A tryptophan, with its broad, flat indole ring, stands out on a strand of our target, a NUDIX domain-containing protein from Bacillota.

Target sequence: METILMNMVRIFKGDEVLVLDKKINEGWEGLTFPGGKMEPFETFEEAAIREIKEETNLNIRNLRYDGTIVWYESNRRLVGMLYTTSDFSGDLITIGDEGKLFFQNYLDFLKVKEKSDSMEDILSIYNHEYREIYIYFDQAGSVTHKKKLI

Starting minibinder, 67 residues: RSRSRRRRHIEKNELGEEIDVVTEEFSEEEREERAASESILSAMREFMGPDIDPEDEEKLLALRRAR

Co-folded model of the target and the binder:
């Protein structure tokens, strides 16, 4: 089974969180947190730090691991490692290759309805409702069930 | 009517440890409604952005257009 390892970082500035508004398709915009794919020979935290630097120009440190989300398809799985930090430096690039980046009040962000796919599950891990979530797909590409570990 | 969409229960792992689990199951109608928005290709796009394989991105775009 092919495994793809990925990361995501929730970055706080006081009561604000760094939000990425991705350009996915016309009419398919959704708010998310920055992250990306792990490269060979990196630790999980090294990959997260590199991706955040590449995407946002911010230098992050003191990452807290908050949990894992896994998507299972017939021949592959995606594993997302979820981190939080409030320790960063550098000047944010507000318009990047993946979309618009900005700080938003966290409670307001939680109320936004147009978040990216899976973001509700991801937020339930960040907010410590669950430590791990597994999402299972059938061969037709439809989600069949989820397992959420407390 | 049933509230079986979400069930909290205890499972044992391979080490014999009890773990606390919530299982959420989806009806056939819910599966059809979610297919375009909750795919593994959407998960790849969520995390990878411009690093996503172009073939996978085209499949994701086609899936979303079909909706």
């Amino acid at each position: 089974m092919e495994t793809i390892l990925m990361n995501m970082v929730r970055i706080f500035k006081g009561d604000e969180v760094l939000v990425l508004d991705k350009k996915i398709n016309e009419g398919w915009e959704g708010l998310t947190f920055p992250g990306g794919k792990m490269e060979p020979f990196e630790t999980f935290e090294e990959a997260a730090i590199r991706e955040i630097k590449e995407e946002t120009n911010l230098n992050i440190r003191n990452l807290r691991y908050d949990g894992t989300i896994v998507w299972y398809e017939s021949n592959r799985r995606l594993v997302g490692m979820l981190y939080t930090t409030s320790d960063f430096s550098g000047d944010l690039i507000t318009i990047g290759d993946e979309g618009k980046l900005f700080f938003q009040n966290y409670l307001d962000f939680l109320k936004v309805k147009e978040k990216s796919d899976s973001m509700e599950d991801i937020l339930s891990i960040y907010n410590h409702e669950y430590r791990e979530i597994y999402i299972y797909f059938d061969q037709a590409g439809s989600v069949t069930h989820k397992k959420k570990l407390i | 009517r049933s509230r079986s969409r979400r069930r909290r229960h205890i499972e044992k792992n391979e080490l014999g440890e009890e773990i606390d689990v919530v299982t959420e199951e989806f009806s056939e109608e819910e599966r059809e409604e979610r297919a375009a928005s909750e795919s593994i290709l959407s998960a790849m796009r969520e995390f990878m952005g411009p690093d996503i394989d172009p073939e996978d991105e085209e499949k994701l775009l086609a899936l979303r257009r079909a909706r």

Every structure and binding verdict here is a prediction from a modelled interface, not a measurement. Each candidate makes substitutions in the parent, the best binder so far, and is compared with it. The starting design has no reliable placement on the target.

## Candidate 1

Under R31Y, in the binder's first helix, predicted binding is worse. Neither version docks convincingly, so contacts cannot explain the difference.

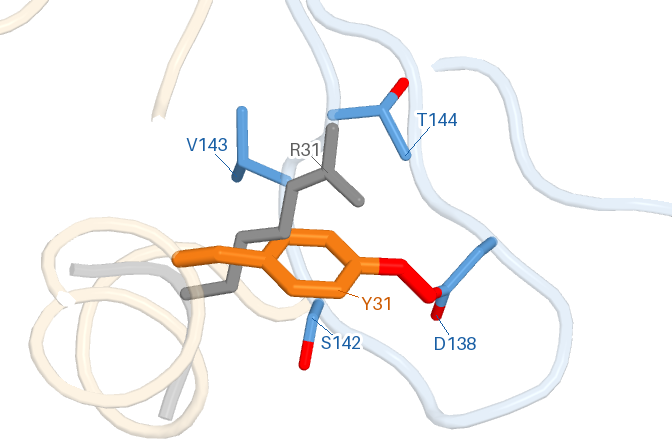
R31Y near target D138, S142, V143 and T144, with the old side chain gray, the new one orange and target residues blue. Only one of the repeated predictions is pictured each time, with dashes for its possible hydrogen bonds; some don't hold up in repeat predictions, and the text doesn't count them.

## Candidate 2

With E24Q in the second strand and I40K and A43E in the second helix, predicted affinity seems lower. The placement is still uncertain, leaving no contacts to interpret.

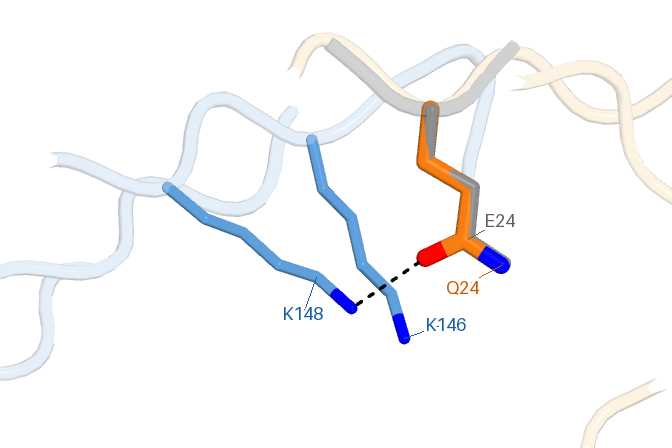
E24Q near target K146 and K148.

## Candidate 3

When R45Y enters the second helix, the modelled complex is far tighter. A credible pose appears, with the tyrosine against target K22, K23, I24 and E29. Its backbone hydrogen-bonds to K22, and its side chain to the backbone of K23. A rigid ring with a polar tip plausibly suits this partly greasy, partly charged surface. This becomes the parent.

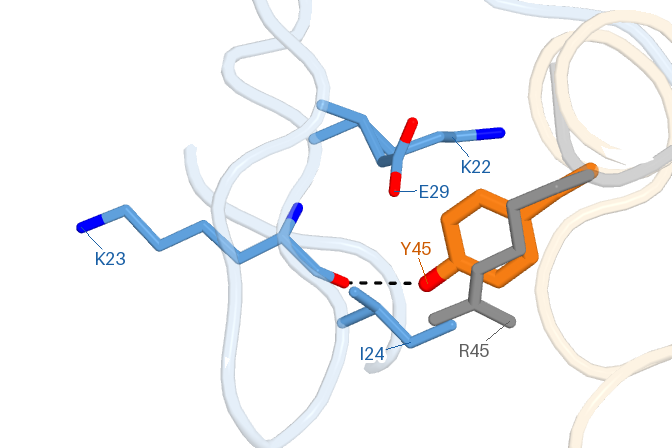
R45Y with target K22, K23, I24 and E29.

## Candidate 4

The E25S, D56P, L60Y variant shows far poorer predicted binding. In the parent, strand residue E25 touches target H145, while in the third helix D56 forms a salt bridge with target R76 and L60 meets target I24. The variant has no dependable pose. Proline removes a charge and may disturb the helix, but no substitution is isolated.

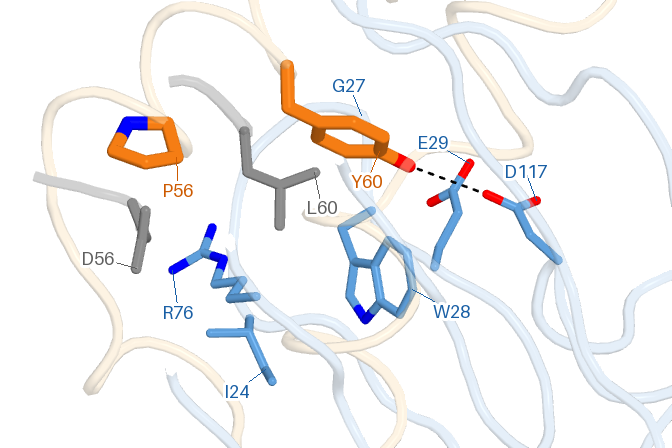
L60Y and D56P near target I24, W28, E29 and R76.

## Candidate 5

Together, I40F, E46Q and D51N are predicted to strengthen binding. F40 keeps isoleucine's contacts with target W71, E73, L78 and F137, and its larger ring also reaches Y72, R76 and R77. Q46 still lies against target M8 and hydrogen-bonds to K22 and T32, though bonds to S116 and S118 go. In a binder loop, N51 removes a negative charge from beside target E51. Wider coverage and less repulsion may both help. All three carry forward.

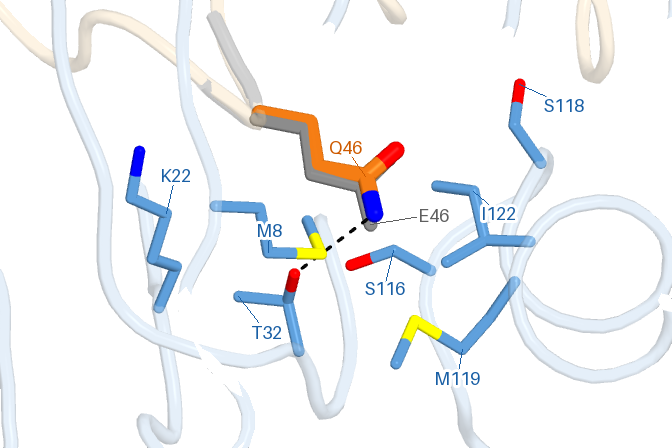
E46Q with target M8, K22, T32, S116 and S118.

## Candidate 6

Under V22Y, L61Y and R64Q, predicted binding is worse. Y22 keeps the backbone pairing with target K148 and reaches I150, but binder R8 and D20 lose their hold on I150. Y61 trades target I24 for N25, and neutral Q64 gives up the salt bridge to target E29. Any of these losses could matter.

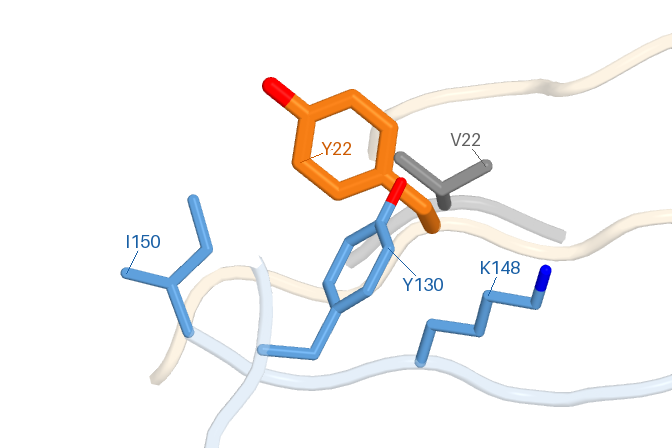
V22Y with target Y130, K148 and I150.

## Candidate 7

With R8K, F26Y and F47E, predicted affinity appears far lower, and the pose becomes uncertain. In the parent, R8 touches target I150 and F26 lies along target V143 to K146. F47 nestles among target M6, M8, W71, L82 and I122. Burying a charge in that hydrophobic pocket is the likeliest cause, though it is not tested alone.

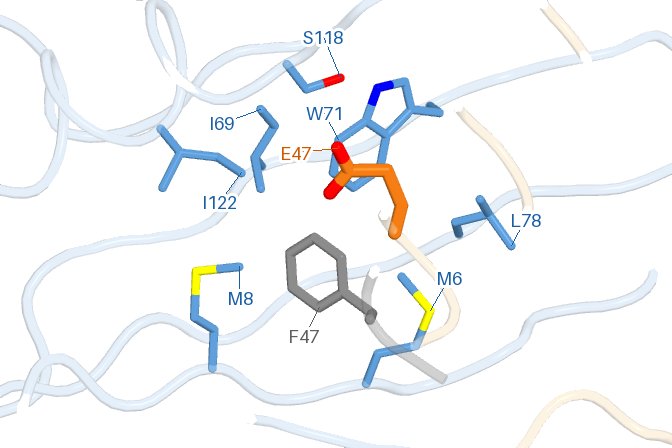
F47E, laid onto the parent's pose, among target M6, M8, W71 and I122.

## Candidate 8

When S37Y, S42G and D53E are introduced, the modelled complex is about as tight as before. Positions 37 and 42 only graze the target, and loop position 53 has no lasting contact either way. Binder S39 gains a hydrogen bond to target D117, while F47 loses touch with target G80. The parent stays.

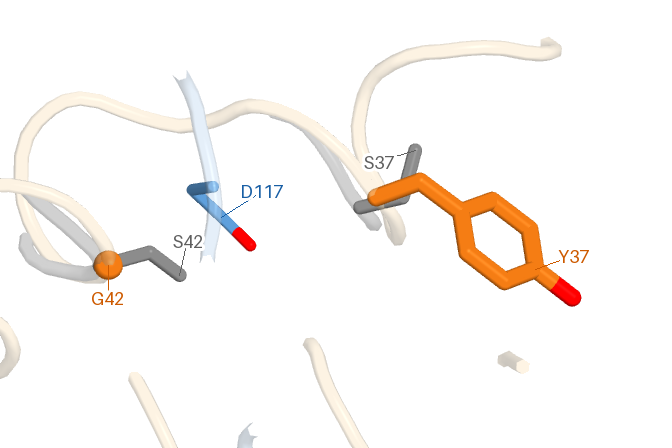
S37Y and S42G near target D117.

## Candidate 9

The V21L, D53P, L61I variant shows better predicted binding. Strand residue L21 meets target K147 and L149, as valine did, and I61 adds target N25 to its contact with I24. P53 stays off the target but might stiffen its loop. These small shifts do not clearly explain the gain. This is the new parent.

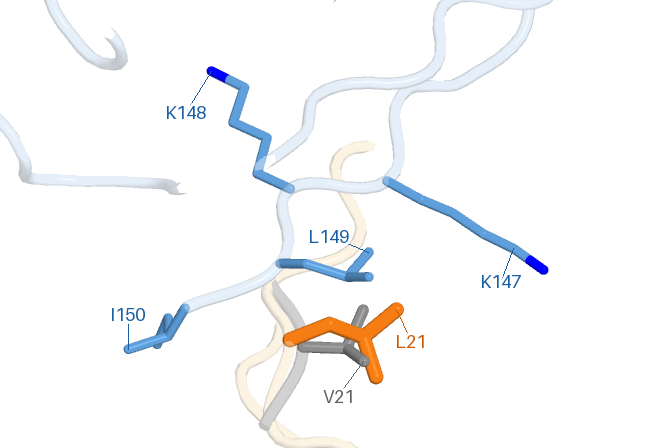
V21L beside target K147 to I150.

## Candidate 10

In combination, L21A, A35L and F40L are predicted to weaken binding greatly. A21 only brushes the target strand, and L40 no longer reaches target Y72, R77 or F137. L35 gains contact with target G141 and S142, but shrinking the other two hydrophobic side chains probably costs more.

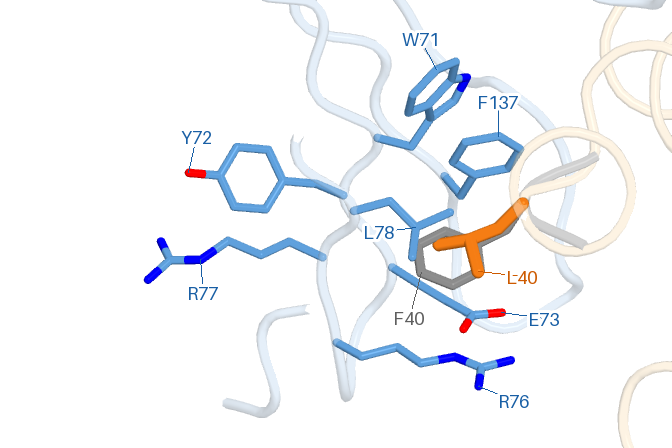
F40L with target W71, Y72, R77, L78 and F137.

## Candidate 11

Under S37H, S42G and E57R, predicted binding is better. H37 skims target D117 as serine did, G42 makes no persistent contact, and R57 newly brushes target I24 and N25. Such light contacts leave the gain unexplained, and S42G also appeared in the neutral candidate 8. All three are kept.

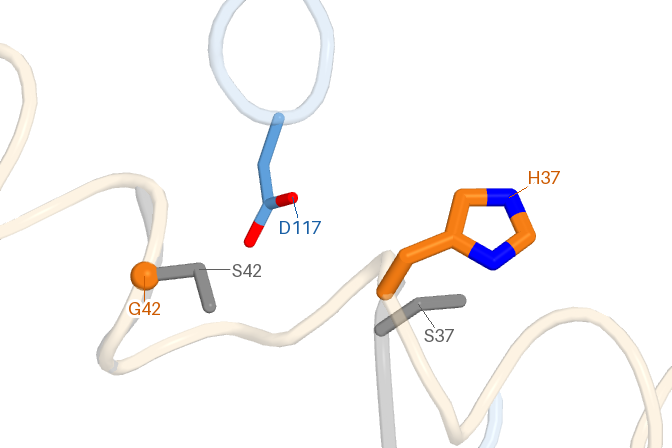
S37H and S42G near target D117.

## Candidate 12

With F26W, E38P and A43K, predicted affinity looks far lower. W26 keeps its backbone bond to target T144 but loses the close fit against that residue. P38 forfeits a salt bridge with target K146, though it also ends a repulsion with D121. K43 still meets target W71 and reaches D117, while binder Y45 loses its backbone bond to target K22. The extra bulk may be shifting the binder.

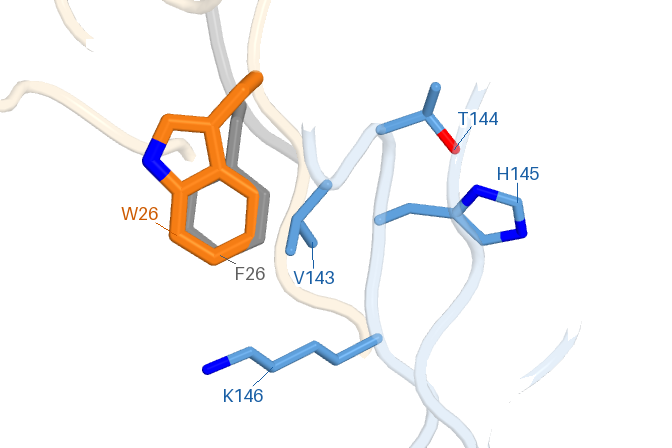
F26W along target V143 to K146.

## Candidate 13

When Q46R is introduced alone, the modelled complex is weaker. Arginine adds hydrogen bonds to target S116 and D117 but leaves M8. Its neighbour, binder F47, loses contact with target G80 and L82 and its backbone bond to G36. The longer side chain seems to unseat F47, a cost the new bonds do not repay.

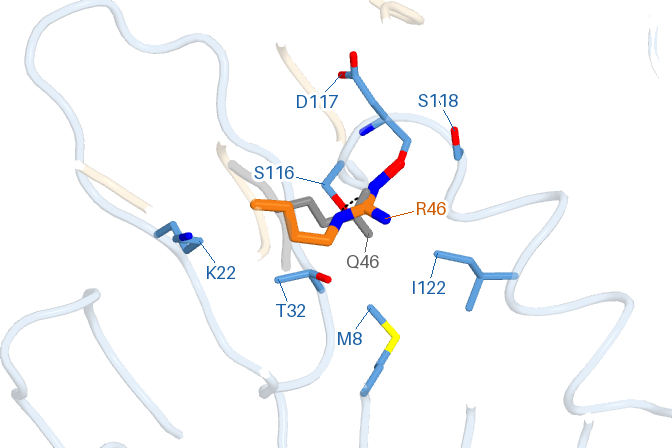
Q46R with target M8, T32, S116 and D117.

## Candidate 14

The V22E, Y45W, R64K variant shows poorer predicted binding. E22 gains a hydrogen bond to target Y130. W45, however, rests against target W28, giving up I24, E29 and the bond to the K23 backbone. K64 loses arginine's salt bridges with target E29 and D117, and binder L60 and I61 release target I24. The loosened grip around I24 probably outweighs the new bond.

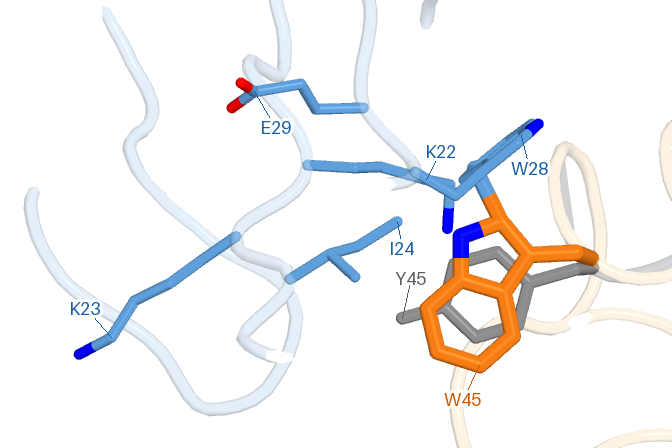
Y45W with target K22, K23, I24, W28 and E29.

## Candidate 15

Jointly, G42N, Y45Q and R64K are predicted to weaken binding. N42 hydrogen-bonds to target D117, but Q45, like tryptophan, leaves target I24 and E29 for W28. K64 again lacks the salt bridges, and binder Q46 slips from target M8. Both replacements of Y45 come with R64K, so their effects cannot be separated.

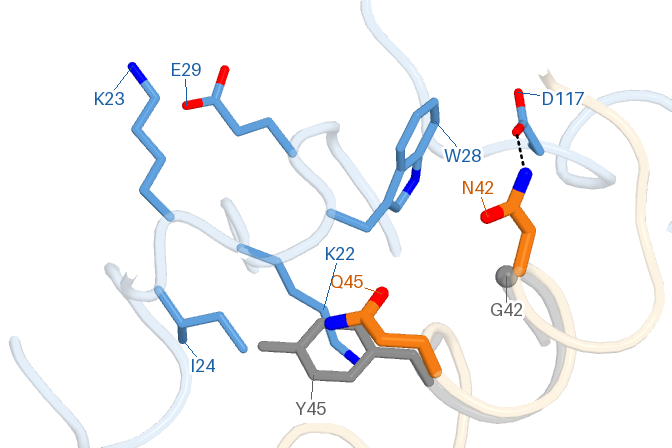
Y45Q and G42N with target K23, I24, W28, E29 and D117.

## Candidate 16

Under L21M, predicted binding is essentially unaffected. Methionine keeps contact with target L149 and drops K147, suggesting that a similarly sized hydrophobic side chain is enough here. Leucine stays.

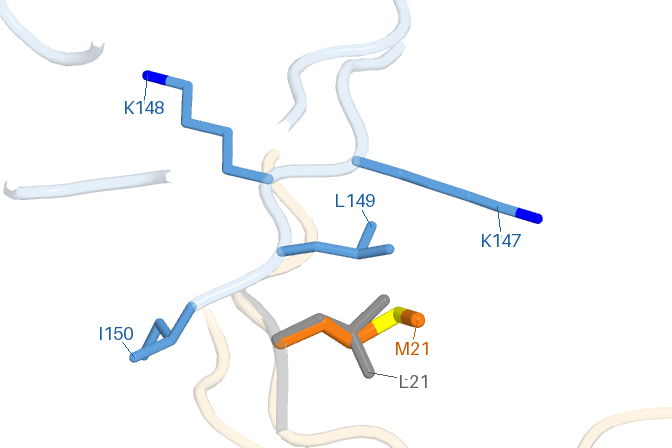
L21M beside target K147 to I150.

## What the target wants

The best design is candidate 11, with a confidently modelled interface and far better predicted binding than the start.

Final sequence: RSRSRRRRHIEKNELGEEIDLVTEEFSEEEREERAAHESFLGAMYQFMGPNIPPEDREKLIALRRAR

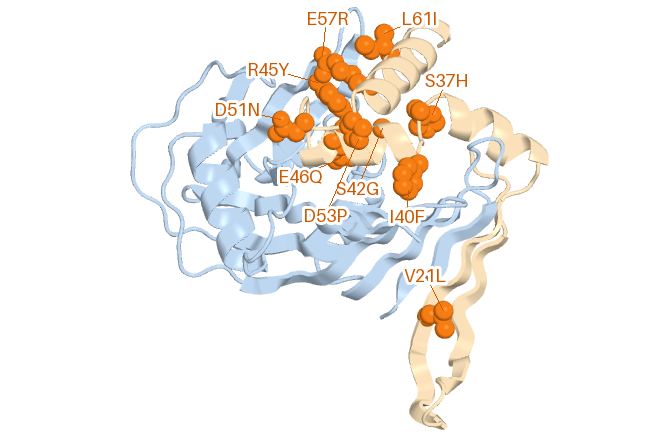
The final complex, with the target pale blue, the binder pale orange and side chains that differ from the start as orange spheres.

The predictions favor an interface built on the binder's second helix. It carries tyrosine at 45 against target K22 to I24 and E29, the one gain traced to a single substitution. They also favor glutamine at 46 beside target M8 and T32, and phenylalanines at 40 and 47, both touching target W71, though the evidence for these phenylalanines comes from combined substitutions.

Alongside, the binder's second strand pairs with the target's final stretch through the backbones of D20, V22, E24 and F26, with leucine or methionine preferred at 21. The third helix covers target I24 with aliphatic residues at 60 and 61, and offers D56 to target R76 and R64 to target E29 and D117.

The predictions disfavor arginine at 46 and, less certainly, charge at 47, smaller side chains at 21 and 40, larger ones at 26 and 43, and replacing Y45 or R64. Added hydrogen bonds do not appear to compensate for disturbed hydrophobic packing.